An aspartate near the start of a helix, with a glutamate right beside it, marks this site on a DUF6616 family protein from an unclassified Methylobacterium. The rest of the site is mostly helical, mixing polar and hydrophobic side chains.

Target sequence, possibly one domain of the protein: MSHYLIELYTAKPAWLALSQDEREHFLSAIDSAMPLLSKAGVEPMTFGRVDPSQRHPASHSFYAVWRCRDEAALEALVSGIAQSGWHDHFDTINACGEGVGLIDHLSQLGDLA

Starting antibody Fv: VH: EVQLQQSGAELVKPGASVKLSCTASGFTYKSFFIHWVKQRPEKGLEWIGRISLSDGDTKYDPKFQDKATITADTSSNTAYLQLSSLTSEDTAVYYCAGEDLSREFYWGQGTTLTVSS VL: DIQMTQSPASLSASVGETVTITCRASGNIIGLLAWYQQKQGKSPQLLVYNADDLEDGVPSRFSGSGSGTQYSLKINSLQPEDFGSYYCQHLGIFRLTFGGGTKLEIK

Co-folded model of the target and the binder:
Amino acid sequence: MSHYLIELYTAKPAWLALSQDEREHFLSAIDSAMPLLSKAGVEPMTFGRVDPSQRHPASHSFYAVWRCRDEAALEALVSGIAQSGWHDHFDTINACGEGVGLIDHLSQLGDLA
Amino acid sequence: EVQLQQSGAELVKPGASVKLSCTASGFTYKSFFIHWVKQRPEKGLEWIGRISLSDGDTKYDPKFQDKATITADTSSNTAYLQLSSLTSEDTAVYYCAGEDLSREFYWGQGTTLTVSS
Amino acid sequence: DIQMTQSPASLSASVGETVTITCRASGNIIGLLAWYQQKQGKSPQLLVYNADDLEDGVPSRFSGSGSGTQYSLKINSLQPEDFGSYYCQHLGIFRLTFGGGTKLEIK
């Protein structure tokens, strides 16, 4: 069963204080890790800026959506992000877990106690 | 092609200071980092720290923070490793390793430092 | 901070044997691991990067493997020129972290 990670994040003062060289180095390290994440079963789906003009917008500036082959791939992704120092530079919240189809999800909602 | 040239061997007395150099050439990216690595006889490789050749920013392993000072001269693309209050534990080969923006690494030939009475 | 634990510290083997050197990381490093060979008196030389990608010019008898926290370097059909020291290295964002090294001695 596929697993998913949805991230919402905003740059922290620590990111804004980095020199351009340090930022480029950090971002290049992320880019160079993508083939390794793919081998681990992690697929980057999409990334973007949060559109604040929509209803119920997140307060964060950016979003990322990842698909993971299984729970182990999700753990690899979450651990990799944590080990990178990402959270020192970006205030992030995560939603992650096993994906289901819409019909099964509607059953989940209906069955709430 | 990227090349790193290190300064020659040093023989110094305990308590003194020494400054080793590493000059980088042939790199194509604006961002280039010089790492310093220590290797004592029969010991492994230990990372000391690194410096950006473009803006002089440094990071250190806490173990070396009071022993080592890393500086750079951006006009000559040269990084320096200064070691203070030398003891026999500082006797080692010191390598510089350059890191370009694509995360490729280039090693210098090493500089032998001997601390002896 | 990631810690790298390399084993064995030393290894003796005969020409033609197959040997395996291992590294354990204290956390998931997602394959951000290199293997280096160092001959006495020489700079470290890259063998494998990204855990299992062989550097150009390195003989195919060398191979890397592993994922998560456990990684291995395998040397098939040892040759006399394979004598030396071997190190794993985690490539962190701002720092390098080395394993303790393995001294490979040919019997």

All structures and binding outcomes here come from computation, and none from measurement. Binder residues carry HC (heavy chain) or LC (light chain), and unlabelled residues are the target's. Numbering runs sequentially along each chain, with no antibody scheme. The starting Fv is the current lead until something beats it.

Round 1 tries HC L101S/R103S with LC I93V. In CDR-H3, HC Leu101 rests against Glu24, His25 and Ser28, and HC Arg103 against Ala29. In CDR-L3, LC Ile93 contacts Phe26, Ala29 and Ser84. This variant is predicted to underperform the current lead by a wide margin. No reliable pose emerges. All three side chains shrink, so lost packing is plausible, but no single change can be blamed.

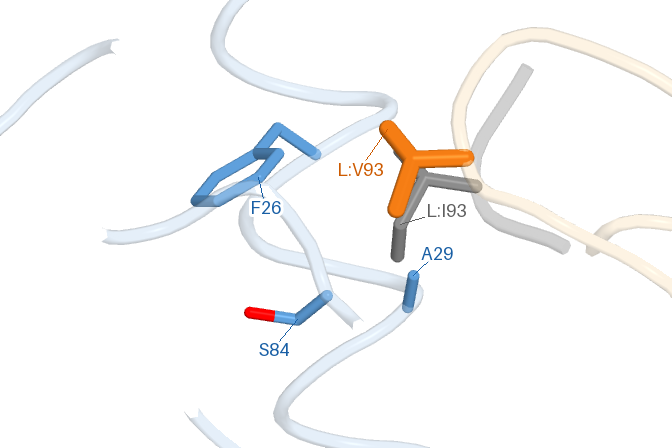
LC I93V beside Phe26, Ala29 and Ser84, with the old side chain gray, the new one orange and target residues blue. Each close-up shows one of several predicted models, with close polar atoms joined by dashes; the text follows the consensus of the predictions, so the two can differ.

Round 2 is LC N28L/D53S. LC Asn28 in CDR-L1 lies against Ala76, while LC Asp53 in CDR-L2 has no consistent partner. The pair weakens predicted binding. The complex cannot be placed with confidence, so the contacts offer no explanation.

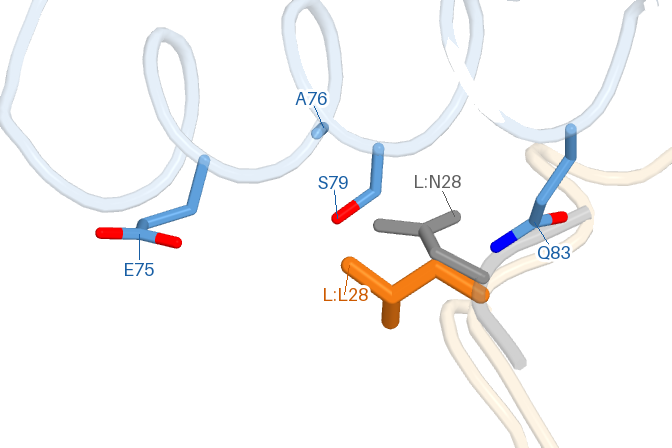
LC N28L with Glu75, Ala76, Ser79 and Gln83.

Round 3 takes LC I93V alone, trimming a carbon from the isoleucine that meets Phe26, Ala29 and Ser84. The predicted effect is an improvement, and this becomes the current lead. Valine keeps the same partners, perhaps fitting the space more comfortably. That points to the HC changes as the trouble in round 1.

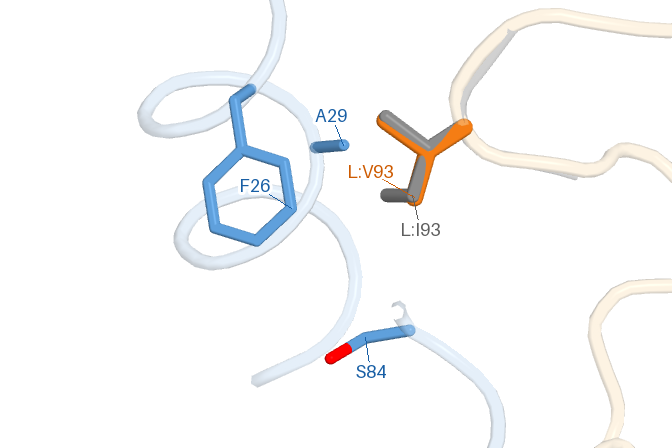
LC I93V with Phe26, Ala29 and Ser84.

Round 4 combines HC D57Y and LC F94Y. HC Asp57 in CDR-H2 presses against the like-charged Glu22, and LC Phe94 contacts Phe26 and His89. The expected effect on affinity is beneficial, so both are kept. HC Tyr57 lies against Glu22, while LC Tyr94 only grazes Glu22, His25, Phe26 and His89. HC Lys59 loses its salt bridge to Glu22. Relief of charge repulsion is a likely contributor, though the changes are not separated.

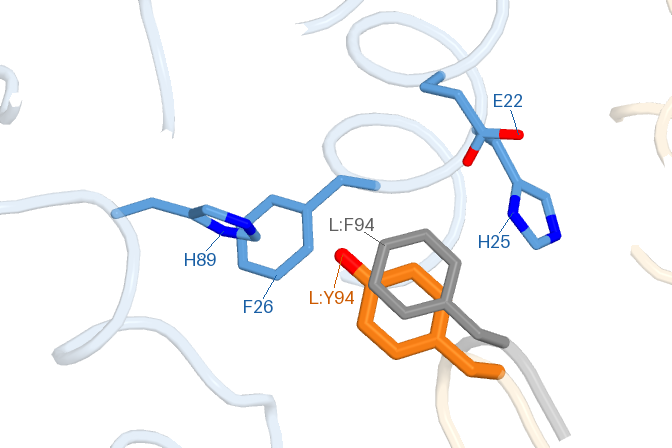
LC F94Y with Glu22, His25, Phe26 and His89.

Round 5 is HC D55E/Y57R. HC Asp55 hydrogen-bonds to Ser19 while sitting close to the acids Asp21 and Glu22, and HC Tyr57 contacts Glu22. The variant outperforms the current lead in the prediction and replaces it. HC Glu55 keeps the Ser19 bond and reaches the Asp21 backbone, though it remains near that residue's charge. HC Arg57 lies along Ser19 and Glu22, forming a salt bridge to Glu22 as HC Arg50 loses its own. Either the longer reach or the added positive charge could be helping.

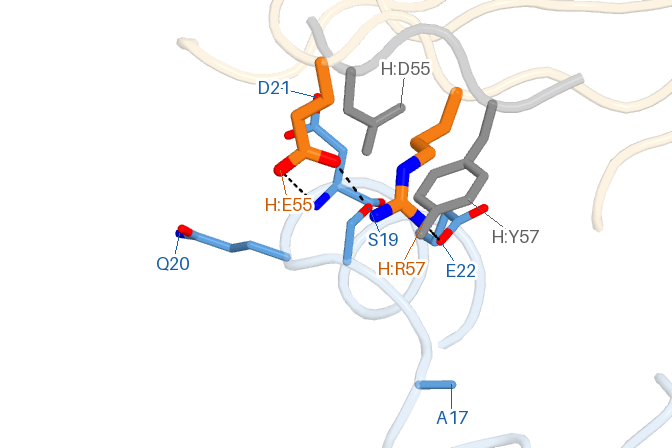
HC D55E/Y57R with Ser19, Asp21 and Glu22.

Round 6 tries HC S31Y in CDR-H1, where the serine hydrogen-bonds to Asp21 and Glu24. The change weakens modelled binding. Tyrosine rests against both acids without those bonds, and in this setting the packing apparently fails to make up for them.

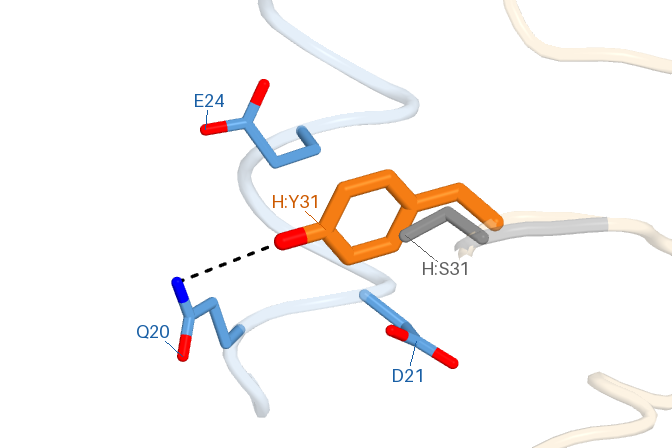
HC S31Y with Gln20, Asp21 and Glu24.

Round 7 is HC F33Y/R103T. HC Phe33 in CDR-H1 sits against Asp21 and His25, and HC Arg103 now spans Ala29 and Ser32. The computed effect on binding is a large reduction. There is no dependable pose to inspect, although this variant shares the loss of HC Arg103 with round 1.

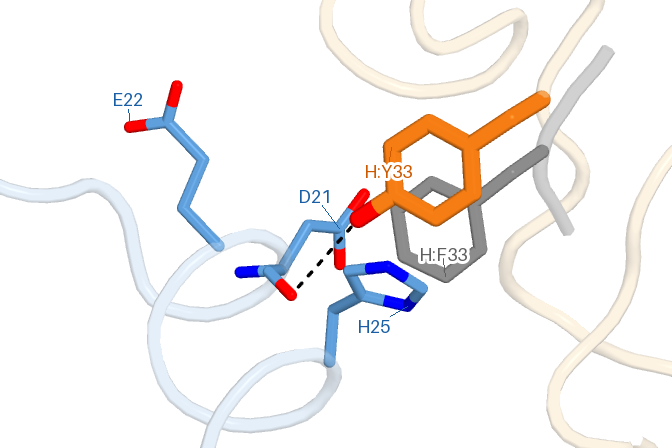
HC F33Y with Asp21, Glu22 and His25.

Round 8 tests HC S52R/R103I. HC Ser52 in CDR-H2 nestles against Asp21 and hydrogen-bonds to it, while HC Arg103 covers Ala29 and Ser32. The predicted effect on affinity is strongly detrimental. Again the pose is unresolved. Arginine may be too bulky in the serine's place, but the other change could account for everything.

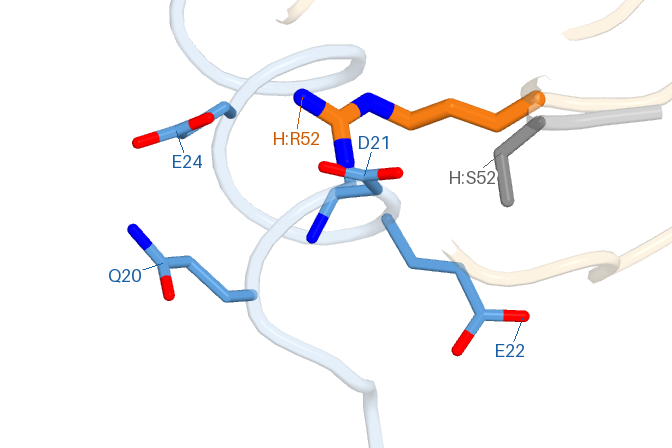
HC S52R, overlaid on the current lead's pose, with Gln20, Asp21, Glu22 and Glu24.

Round 9 isolates HC R103S, removing the long side chain from Ala29 and Ser32. This Fv is expected to bind far less well than the current lead. It yields no trustworthy pose, so losing the arginine is enough by itself. Since no salt bridge to the target is involved, I suspect its reach along the helix or its support of CDR-H3 matters, which also fits the threonine and isoleucine variants.

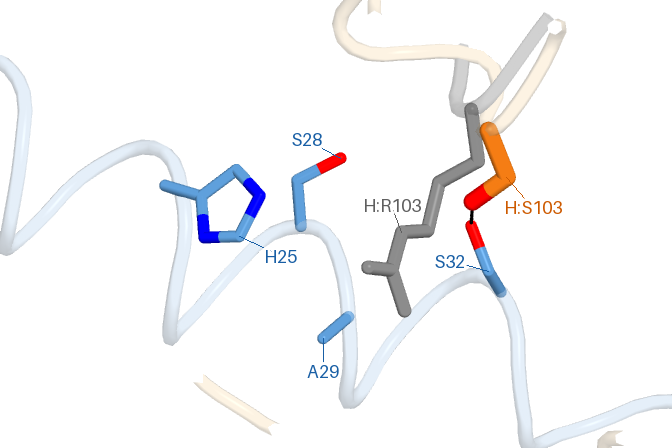
HC R103S with His25, Ser28, Ala29 and Ser32.

Round 10 brings HC S31T/E55M with LC G31L. HC Ser31 bonds to Asp21 and Glu24, HC Glu55 bonds to Ser19 and the Asp21 backbone, and LC Gly31 in CDR-L1 just brushes Leu36. Together the changes sharply weaken predicted binding. No convincing complex results. Lost hydrogen bonding and crowding are both possible, and cannot be told apart.

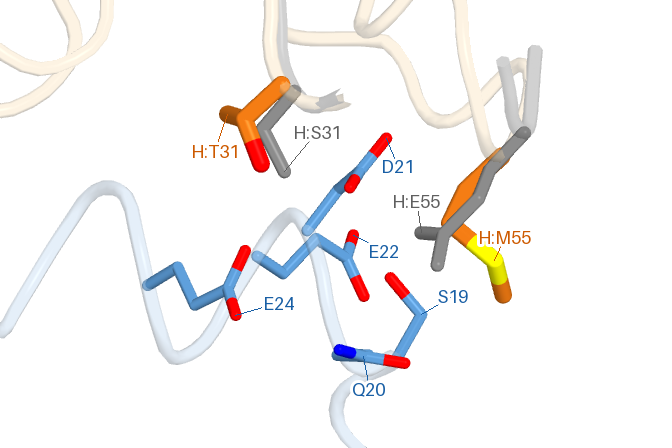
HC S31T/E55M, overlaid on the current lead's pose, with Ser19, Asp21, Glu22 and Glu24.

Round 11 is HC F33Y/R57K. HC Phe33 contacts Asp21 and His25, while HC Arg57 touches Ser19 and pairs with Glu22. Against the current lead, the modelled effect is a reduction. HC Lys57 keeps the salt bridge but leaves Ser19, and HC Tyr33 keeps His25 but leaves Asp21. LC Asn28 gains contact with Ala76, but HC Ser31 loses its Glu24 bond, HC Arg50 and HC Ser52 lose packing, and HC Glu55 nears Glu22. The fit around the acids seems to loosen, through either change or both.

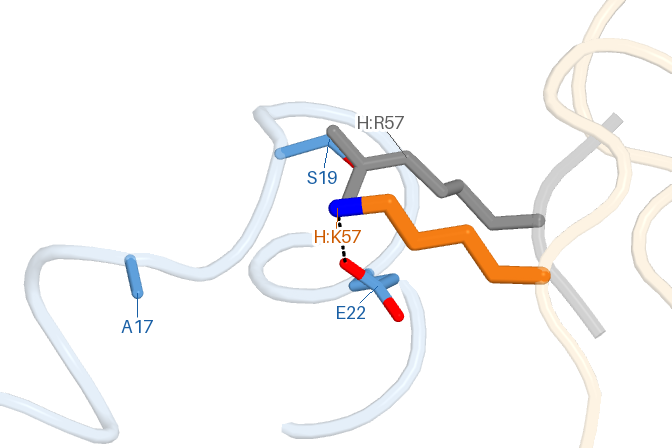
HC R57K with Ala17, Ser19 and Glu22.

Round 12 pairs HC L101N with LC Y94F. In the current lead, HC Leu101 rests on Glu24 and LC Tyr94 on His25. The expected effect on affinity is detrimental. HC Asn101 trades its packing for a backbone hydrogen bond with Ser28, and LC Phe94 returns to Phe26 and His89. HC Arg50 also comes off His25, and HC Ser52 packs less against Asp21. Thinner coverage of Glu24 and His25 may be the cost.

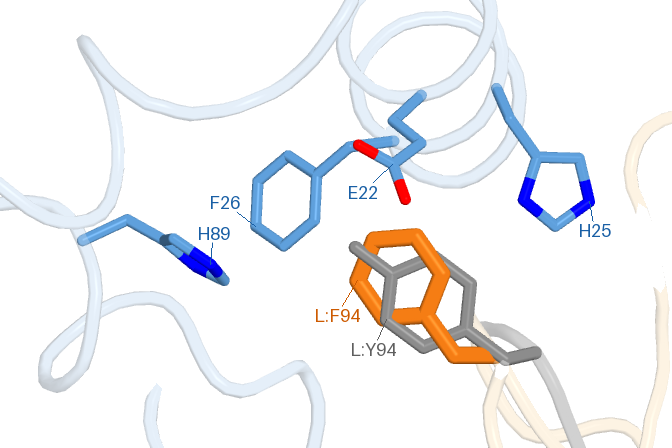
LC Y94F with Glu22, His25, Phe26 and His89.

Round 13 tries HC S31K, replacing the hydroxyl that bonds to Asp21 and Glu24. The variant is predicted to fall far short of the current lead. Yet the lysine contacts Asp21 and forms a salt bridge to Glu24, while HC Arg50 regains Glu22 and HC Leu101 picks up His25 and Ser28. Lost are the serine's bonds, the packing of HC Phe33 and HC Ser52 on Asp21, and that of HC Arg50 on His25. Charge pairing apparently cannot pay for that disturbance.

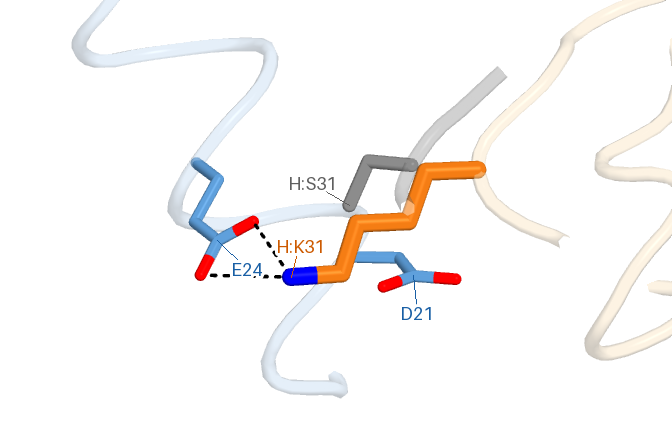
HC S31K with Asp21 and Glu24.

Round 14 is HC E55R, reversing the charge of the residue that bonds to Ser19 and the Asp21 backbone. This greatly weakens computed binding. Arginine lies against both residues but bonds to neither. HC Leu101 gains a backbone bond with Ser28, but HC Ser31 loses its Asp21 bond, HC Phe33 leaves Asp21, and HC Arg50 stops packing on His25. Hydrogen-bond geometry probably counts for more here than charge.

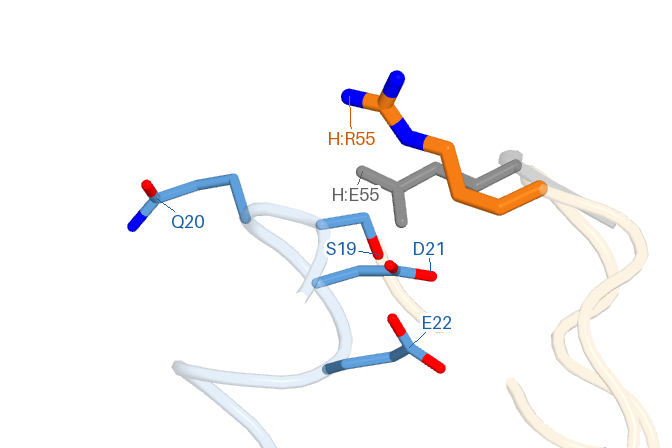
HC E55R with Ser19, Gln20, Asp21 and Glu22.

Round 15 combines HC S31Y/E55S/R57K. Beforehand, HC Ser31 bonds to Asp21 and Glu24, HC Glu55 bonds to Ser19 and the Asp21 backbone, and HC Arg57 pairs with Glu22. The predicted effect is an improvement, and all three are carried forward. HC Tyr31 covers Gln20, Asp21 and Glu24. HC Ser55 hydrogen-bonds to Asp21, including through backbone, without charge repulsion. HC Lys57 rests on Glu22, whose salt bridge returns to HC Arg50. HC Ser54 swaps its Asp21 bond for packing, HC Ser52 loses packing there, and HC Arg103 reaches Ser28. Tyrosine alone loses in round 6, so context matters. Perhaps HC Ser55 supplies the bonding that Asp21 otherwise misses, but no variant isolates it.

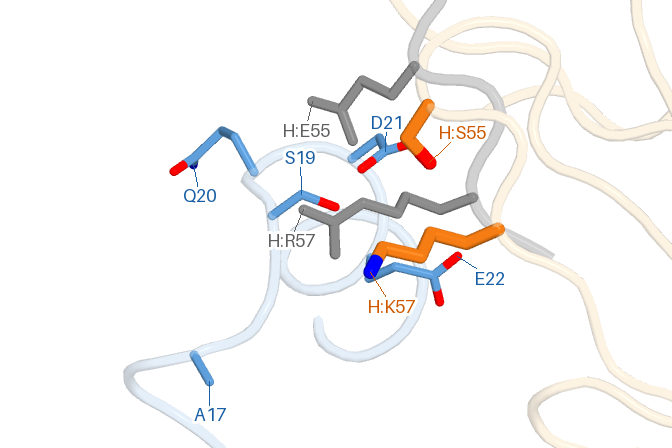
HC E55S/R57K with Ser19, Asp21 and Glu22.

That design is the best overall, predicted to bind far better than the start, with a confidently modelled interface. Its net changes are HC S31Y/D55S/D57K and LC I93V/F94Y.

Final sequence: VH: EVQLQQSGAELVKPGASVKLSCTASGFTYKYFFIHWVKQRPEKGLEWIGRISLSSGKTKYDPKFQDKATITADTSSNTAYLQLSSLTSEDTAVYYCAGEDLSREFYWGQGTTLTVSS VL: DIQMTQSPASLSASVGETVTITCRASGNIIGLLAWYQQKQGKSPQLLVYNADDLEDGVPSRFSGSGSGTQYSLKINSLQPEDFGSYYCQHLGVYRLTFGGGTKLEIK

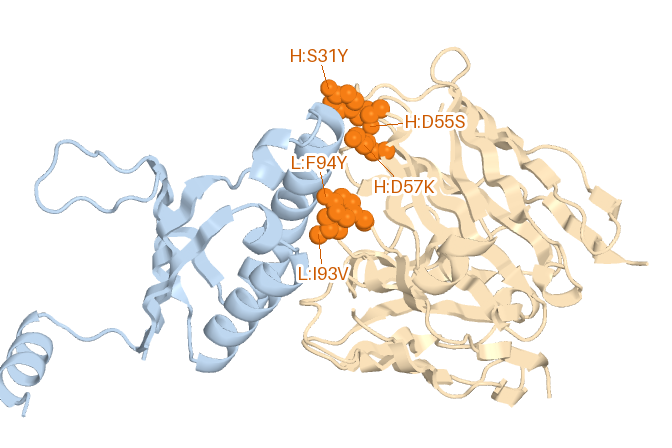
The whole final complex, with the target pale blue, the binder pale orange and side chains that differ from the start as orange spheres.

So what does this target want? The predictions favor small hydrogen-bonding side chains around Asp21, namely HC Ser52 and HC Ser55, with HC Tyr31 favored only alongside the accompanying CDR-H2 changes. Glu22 suits basic neighbors, HC Arg50 and HC Lys57. His25 is held by HC Phe33, HC Arg50, HC Glu99 and LC Tyr94. Keep HC Leu101 against Glu24, the long HC Arg103 over Ser28 and Ala29, and the compact LC Val93 at Phe26. Farther along, LC Ile30 and LC Leu32 cover Leu37 and Leu36, and LC Asp52 pairs with Lys39, though no round tests these.

The predictions argue against shortening HC Arg103, probably against an acid at HC 57, and against adding positive charge just because the patch is acidic. Lysine at HC 31 and arginine at HC 55 both give up hydrogen bonds to Asp21, and both are predicted to bind much worse.